# Reviewing a minibinder against a cupredoxin domain

The target is a cupredoxin domain-containing protein from Sphingomonadaceae, and the starting design is a helical minibinder of 65 residues.

Target sequence: MKHIAYLAVAVALIAPSAAQNPARVEIVLANFKFTPSAISLKAGQPVTLHFVNQGSGGHDFTAPEFFKAATMDTATRAKLGKKGRIDLSAGDSADVTLTPKVGNYKVKCGHFLHAGFGMTGTIIVS

Starting design: GEEEMDDEEQEFFEKYAKDVKKTGIDTKEALKDFMKKQGIYNEEDFNIYGDLYFQFFKKRILAEQ

Modelled complex:
């Protein structure tokens, strides 16, 4: 009589990345400010940036070094273009999902003089 | 603490302030015309923000006297 020992191996089912719910960070554009103006993110962890323009005119979120360093899908990168900016008309919103890279990055609104009015910020990825 | 103008904005301001000093003309329409000359005029933005642009530059020009 041969003893057959069956090792029960628990197979962990790994859900595809599509089932993941990245953290959401809201960024409000209004009154020549980004709110918050200092954004803290965790390196290597996917995040959805939710931009909302609550101002009466156009604003943008320009952060070319941040977006250049980040990992994102091809469609998202194509929307940002070489300027690395999110353009928003008054009342518009947009989502950008990305994985940020460690670093300290500058942000500004690229509309003429909006940075001079104080529409600047930082992104700290640590 | 107010944020500083970026390099392009600072360069524009210096040119505009020099022109105002030379001509003595400091009006919102003169600012618009100078923005057109420098290739940075945007009609939609100026319609919304033009008074703020003018007051911001006027204040800074007066502060440099």
């Amino acid at each position: 009589m041969k003893h057959i020992a069956y090792l029960a191996v628990a197979v962990a089912l790994i859900a595809p990345s599509a089932a993941q719910n990245p953290a959401r960070v809201e960024i409000v554009l209004a009154n020549f400010k980004f709110t918050p103006s200092a954004i803290s993110l965790k390196a290597g962890q996917p995040v959805t940036l939710h931009f909302v323009n609550q101002g009466s005119g156009g604003h943008d979120f320009t952060a070319p070094e941040f977006f250049k360093a980040a990992t994102m899908d091809t469609a998202t990168r194509a929307k940002l273009g070489k300027k690395g900016r999110i353009d928003l008309s008054a009342g518009d919103s947009a989502d950008v999902t990305l994985t940020p890279k460690v670093g300290n990055y500058k942000v500004k609104c690229g509309h003429f003089l909006h940075a001079g009015f104080g529409m600047t910020g930082t992104i700290i990825v640590s | 603490g107010e944020e500083e103008m970026d390099d392009e904005e600072q360069e524009f301001f210096e040119k505009y302030a020099k022109d105002v000093k030379k001509t003595g003309i400091d009006t919102k329409e003169a600012l618009k015309d100078f923005m057109k000359k420098q290739g940075i005029y945007n009609e939609e933005d100026f319609n919304i923000y033009g008074d703020l642009y003018f007051q911001f530059f006027k204040k800074r020009i007066l502060a440099e006297q």

All structures and outcomes here come from computation, so they are plausible predictions that no experiment has checked.

The binder sits mainly against a target loop running from H111 to F117. Its F12, M35, I40 and F57 gather around target F112, while L52, Y53 and F56 in its third helix cover target F117. Binder M5, E9, Y53, F56 and F57 meet target L113, and Y49 and L52 reach target F32. Polar links include a salt bridge from binder D6 to target K108 and a hydrogen bond from binder D45 to target H111.

Mutations are all in the binder. Each design is built from and compared with the working design, the most favorable one up to that point.

## L52Y

L52, in the third helix, lies against target F32 and F117. With tyrosine here, predicted binding is much weaker. Y52 finds no lasting hold on the target, which suggests that a long ring tipped with a hydroxyl cannot settle against the two phenylalanines as leucine does.

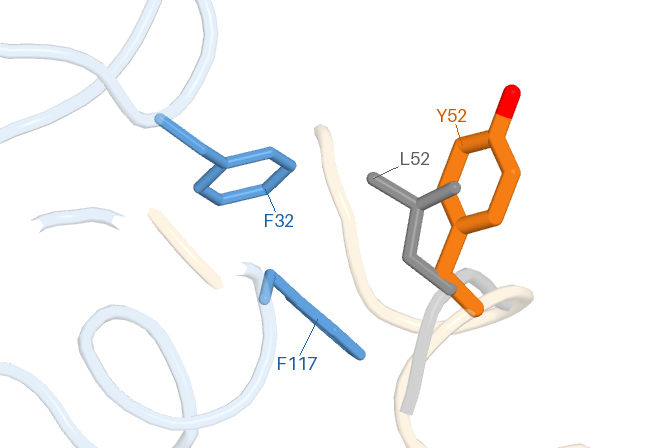
L52Y beside target F32 and F117, with the old side chain gray, the new one orange and target residues blue. The close-ups each come from a single predicted structure, whose polar contacts are dashed; a bond that most other predictions lack is treated as absent in the text.

## F57Y

F57, also in the third helix, rests on target F112 and L113. Adding a hydroxyl to its ring weakens predicted binding sharply. Y57 keeps neither contact reliably, probably because the polar group needs room and a hydrogen-bond partner that this greasy spot does not offer.

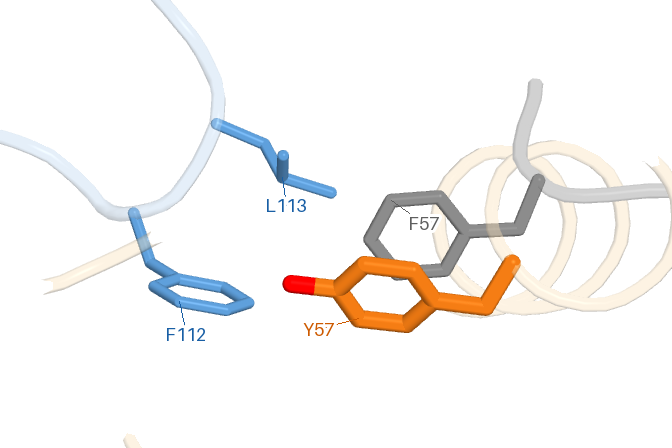
F57Y with target F112 and L113.

## F56V

Neighboring F56 spans target L113 and F117. The valine design is predicted to bind far more weakly, and its position on the target becomes uncertain. Valine is still hydrophobic, but it is probably too short to cover both residues, and its branched shape suits a helix less well.

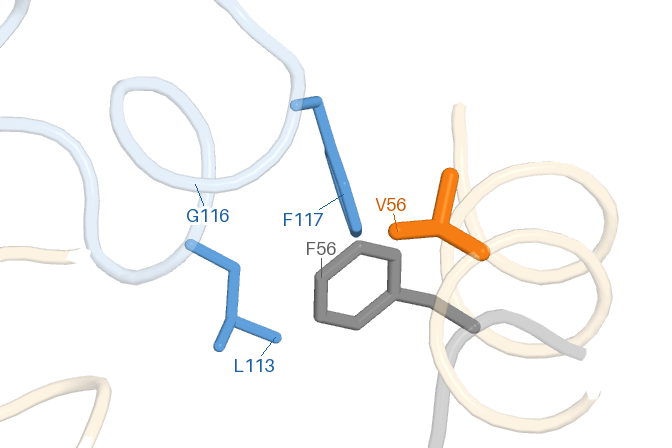
F56V with target L113, G116 and F117.

## F12L and F56A

F12 in the first helix touches target F112, and F56 covers target L113 and F117. Shrinking both brings a large drop in predicted binding, with no dependable placement of the binder. Alanine likely leaves a gap at position 56, as valine may, but the share due to F12L cannot be separated.

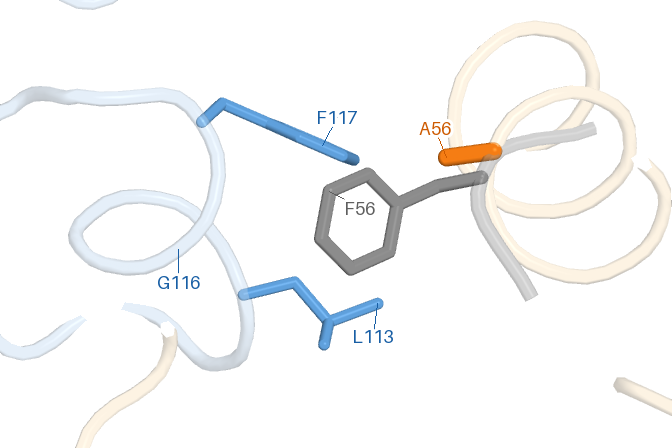
F56A with target L113, G116 and F117.

## Y49K

Y49, in the third helix, lies across target F32, G57 and H114. Predicted binding is far weaker with lysine, and the model cannot dock the binder with confidence. A long, positively charged side chain may be hard to accommodate beside a phenylalanine and the target's histidines.

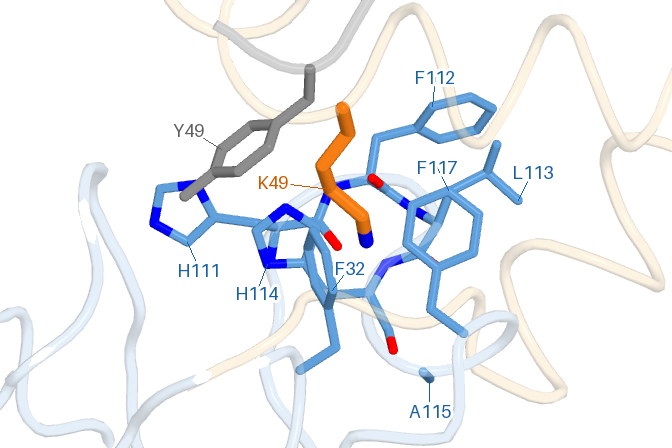
Y49K laid onto the earlier design's pose, with target F32 and H111 through A115, plus F117.

## D6S and Y53H

D6, in the loop before the first helix, pairs with target K108. Y53 hydrogen-bonds to the backbone of target F112 and leans on L113 and F117. Together the mutations leave predicted binding much weaker and the pose unresolved. Serine gives up a charge and histidine lacks tyrosine's reach, so either could contribute.

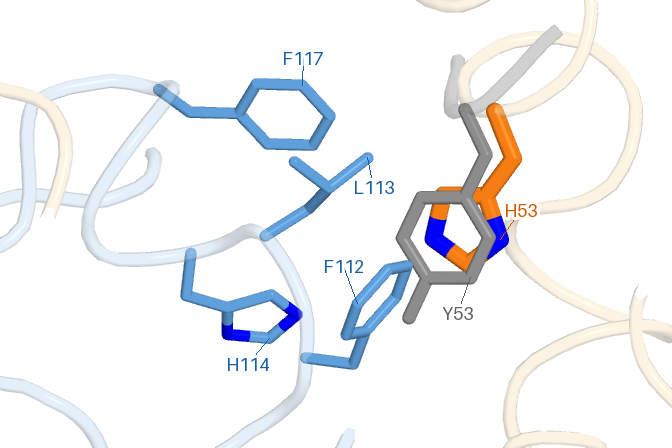
Y53H laid onto the earlier design's pose, with target F112, L113, H114 and F117.

## D6S

Here only D6, the partner of target K108, changes. Predicted binding again falls steeply, and no reliable pose emerges. Neutral serine cannot form the salt bridge, which may help anchor the binder's N-terminal end. Since this mutation is so costly alone, the previous design says little about Y53H.

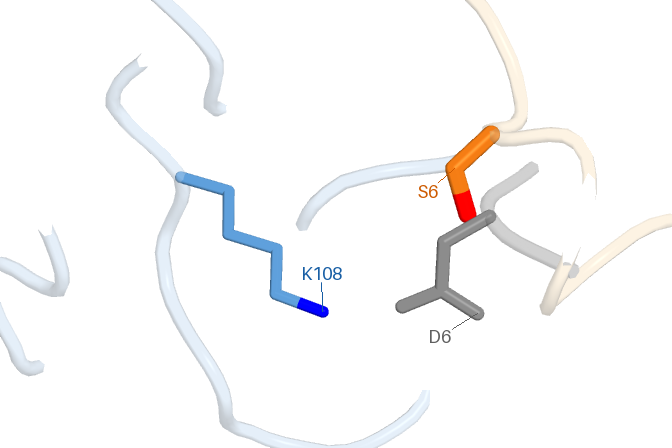
D6S laid onto the earlier design's pose, with target K108.

## E9K and Y49W

E9, in the first helix, lies along target F112 and L113 and hydrogen-bonds to the L113 backbone. Y49 contacts target F32, G57 and H114. The pair gives much weaker predicted binding and an uncertain arrangement. Lysine cannot accept a hydrogen bond as glutamate does, and tryptophan may crowd its site, but neither is tested alone.

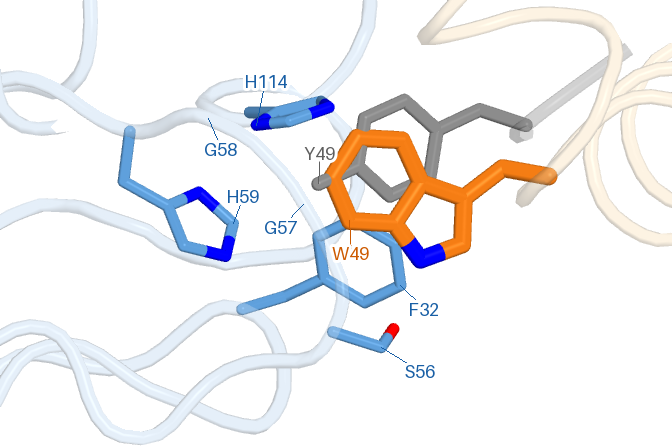
Y49W with target F32, S56, G57, G58, H59 and H114.

## F12H and I40M

F12 and I40, the latter in the loop between the second and third helices, both touch target F112. Predicted binding is weaker when they become histidine and methionine. Both new residues still reach F112, so the contacts do not explain the loss. A more polar ring or a more flexible chain may fit less snugly.

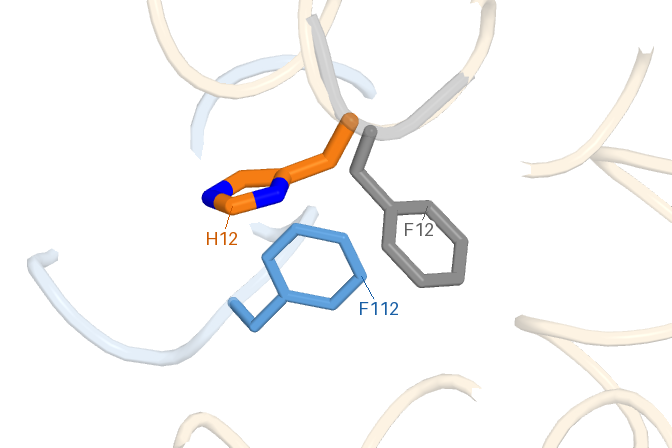
F12H with target F112.

## E4N and I48L

E4, near the N-terminus, grazes target A115 and G116, while I48 in the third helix skims target S56 and G57. This time predicted binding is stronger, and the working design takes on both mutations.

The new side chains remain peripheral, with N4 also brushing target T120. Elsewhere, binder D6 nestles against target K108 and A115, binder E8 gains a salt bridge to K108, and Y49 leaves target G57 and H114. The benefit may come from a small resettling of the binder, and cannot be assigned to either mutation.

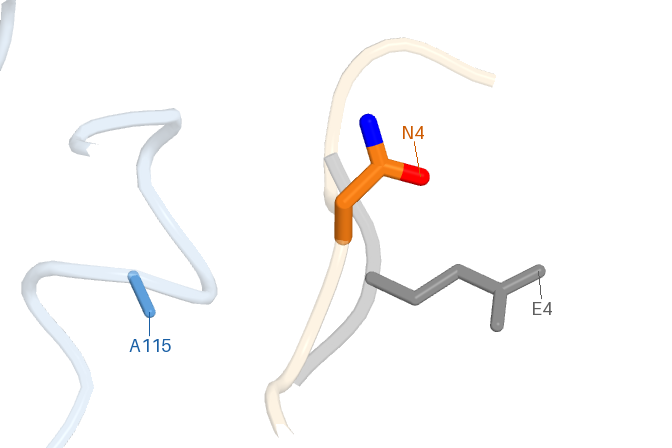
E4N with target A115.

## F13V and F56V

In the working design, F13 of the first helix touches target L113, and F56 covers L113 and F117. Two valines in their place make predicted binding much weaker. V13 has no consistent contact and V56 retains only F117, while binder D6 and Y53 also lose some packing. Uncovering L113 is a plausible cause, though F56V was already costly alone in the starting design.

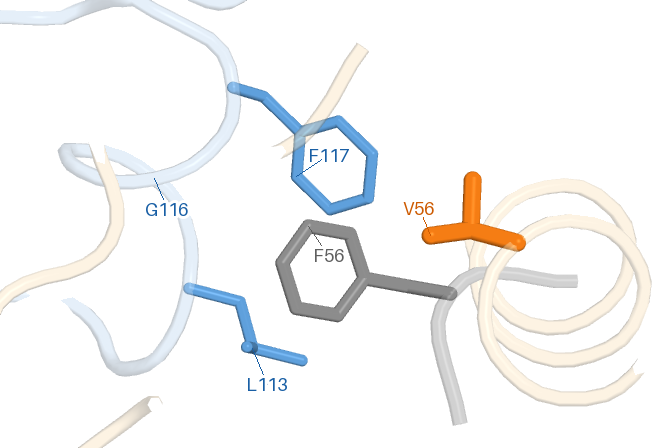
F56V with target L113, G116 and F117.

## Y49S

Y49 now leans only on target F32. With serine, predicted binding is about the same, and the working design keeps its tyrosine. S49 hardly reaches F32, but binder Y53 gains a hydrogen bond to target H114 and F56 meets target G116, perhaps compensating. The ring seems dispensable in this setting, so the earlier lysine result may reflect what was added more than what was removed.

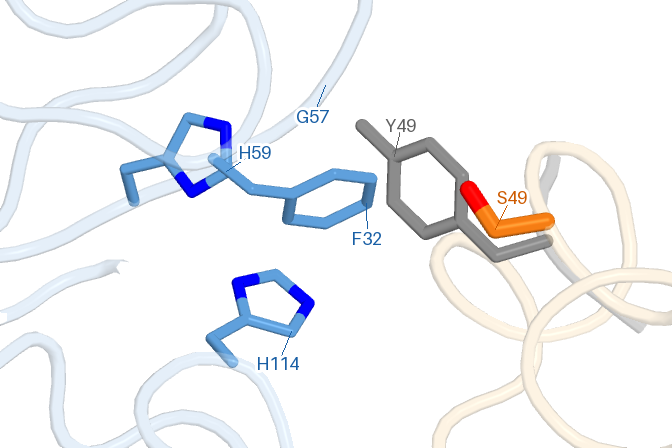
Y49S with target F32, G57, H59 and H114.

## E9D and L48F

E9 lies against target F112 and L113 and now hydrogen-bonds to the backbones of both L113 and G116. L48 sits lightly by target S56 and G57. Predicted binding drops a long way with this pair, and the binder has no well-defined placement. Aspartate may be too short to reach the backbone, or phenylalanine too bulky for the edge of the site.

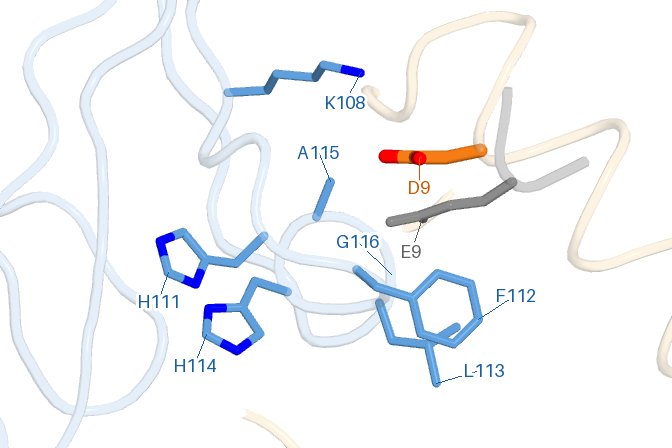
E9D with target K108 and H111 through G116.

## D45E

D45, in the third helix, hydrogen-bonds to target H111 and H114. Lengthening it by one carbon makes predicted binding far weaker. E45 keeps both bonds, but neighboring binder E44 loses its contact with target G57 and its hydrogen bond to the G58 backbone. The longer side chain probably holds the histidines at the price of nudging this end of the helix away.

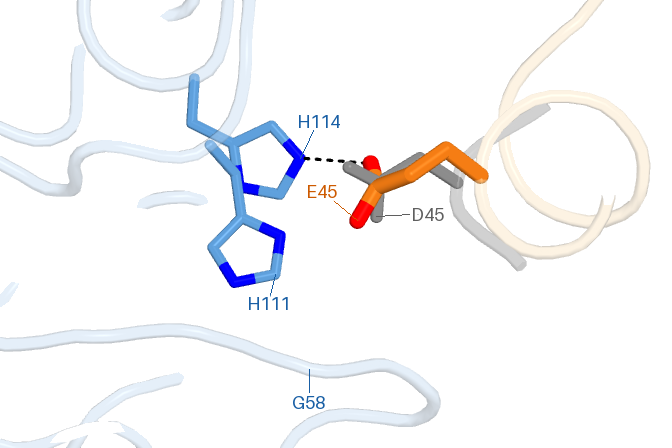
D45E with target G58, H111 and H114.

## Q38Y and I40V

Q38, in the second helix, has no regular contact with the target, while I40 touches target F112. The result is stronger predicted binding, and both mutations join the working design.

Y38 stays clear of the target and V40 still meets F112. Binder Y53 gains a hydrogen bond to target H114, while M5 loosens from target L113 and D6 loses packing against K108 and A115. Valine may let F112 seat better, or tyrosine may steady the binder's fold, but the two are not separated.

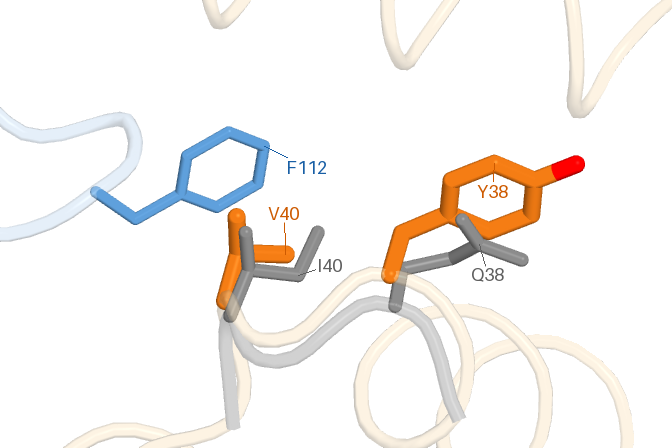
I40V and Q38Y with target F112.

## M5L

M5, in the N-terminal loop, now only brushes target L113 and G116. Leucine strengthens predicted binding and is carried forward. L5 makes the same faint contacts, so they offer no explanation. A less flexible hydrophobic side chain may help order this loop.

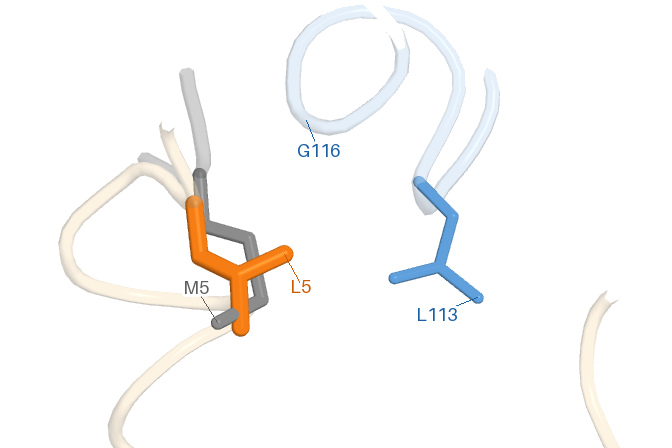
M5L with target L113 and G116.

## E29K and L31A

E29 and L31 belong to the second helix, and neither holds on to the target. Predicted binding is weaker with the two mutations. The new residues also stay out of the interface, yet binder N4 loses its backbone hydrogen bond to target G116, Y53 its bond to H114, and E8 its contact with F112. Binder D6 and E8 regain contacts around target K108, apparently without making up the loss. Altered charge or packing within the binder may shift how its helices sit.

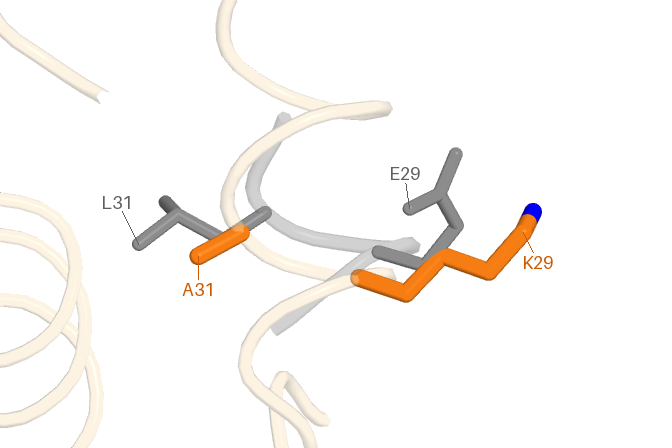
E29K and L31A, with no target residue close enough to be drawn.

## L48N and F56W

L48 now rests against target S56, and F56 against target F117. This combination is predicted to bind much more weakly. N48 shifts to target G57, W56 stays on F117, and binder L5 and Y49 pick up contacts with target G116 and G57, respectively. However, binder E44 loses G57 and G58, and D45 its bond to H114. Either mutation could be displacing the third helix, with a loss at E44 like that seen for D45E.

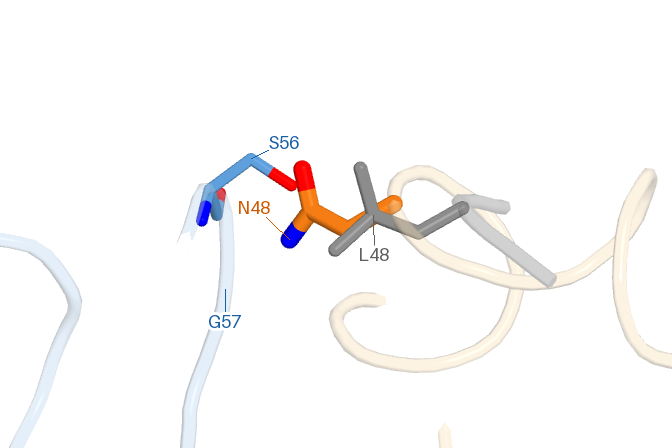
L48N with target S56 and G57.

## The final design

The best design overall carries E4N, M5L, Q38Y, I40V and I48L. Its predicted binding is much stronger than that of the starting design, and its interface is modelled with confidence.

Final sequence: GEENLDDEEQEFFEKYAKDVKKTGIDTKEALKDFMKKYGVYNEEDFNLYGDLYFQFFKKRILAEQ

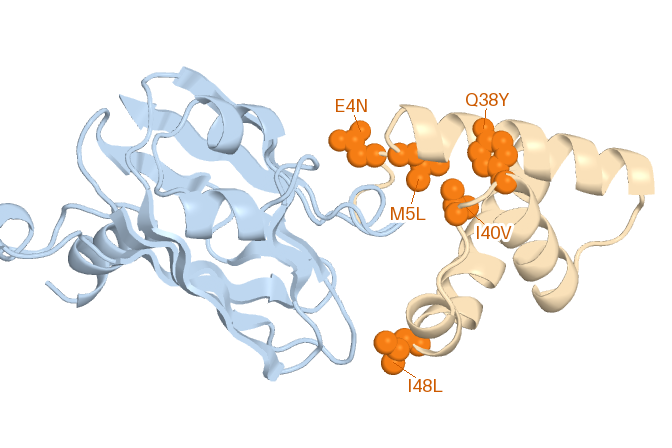
The whole final complex, with the target pale blue, the binder pale orange and side chains that differ from the start as orange spheres.

## What this target wants

The predictions favor closely fitted hydrophobic cover for target F112, L113, F117 and F32. Binder F12, M35 and V40 surround F112, while L52, Y53, F56 and F57 cover the rest. Single mutations support keeping leucine at 52 and phenylalanine at 56 and 57, and argue against tyrosine at 52 or 57 and valine at 56. The case for F12 and Y53 rests on their contacts and on paired mutations.

Around that core, the predictions favor acidic residues with the right reach: aspartate at binder position 6 for target K108, and aspartate rather than glutamate at 45 for H111 and H114. Binder E9 and E44 hydrogen-bond to the target's backbone and look worth preserving, though neither is tested alone. Position 49 tolerates serine, but lysine there is best avoided.

The predicted gains come from the margins, through leucine at 5 and the pairs N4 with L48 and Y38 with V40. Changes of that kind, which leave the central aromatics and acidic anchors in place, look the most promising, although even residues away from the target can disturb the fit.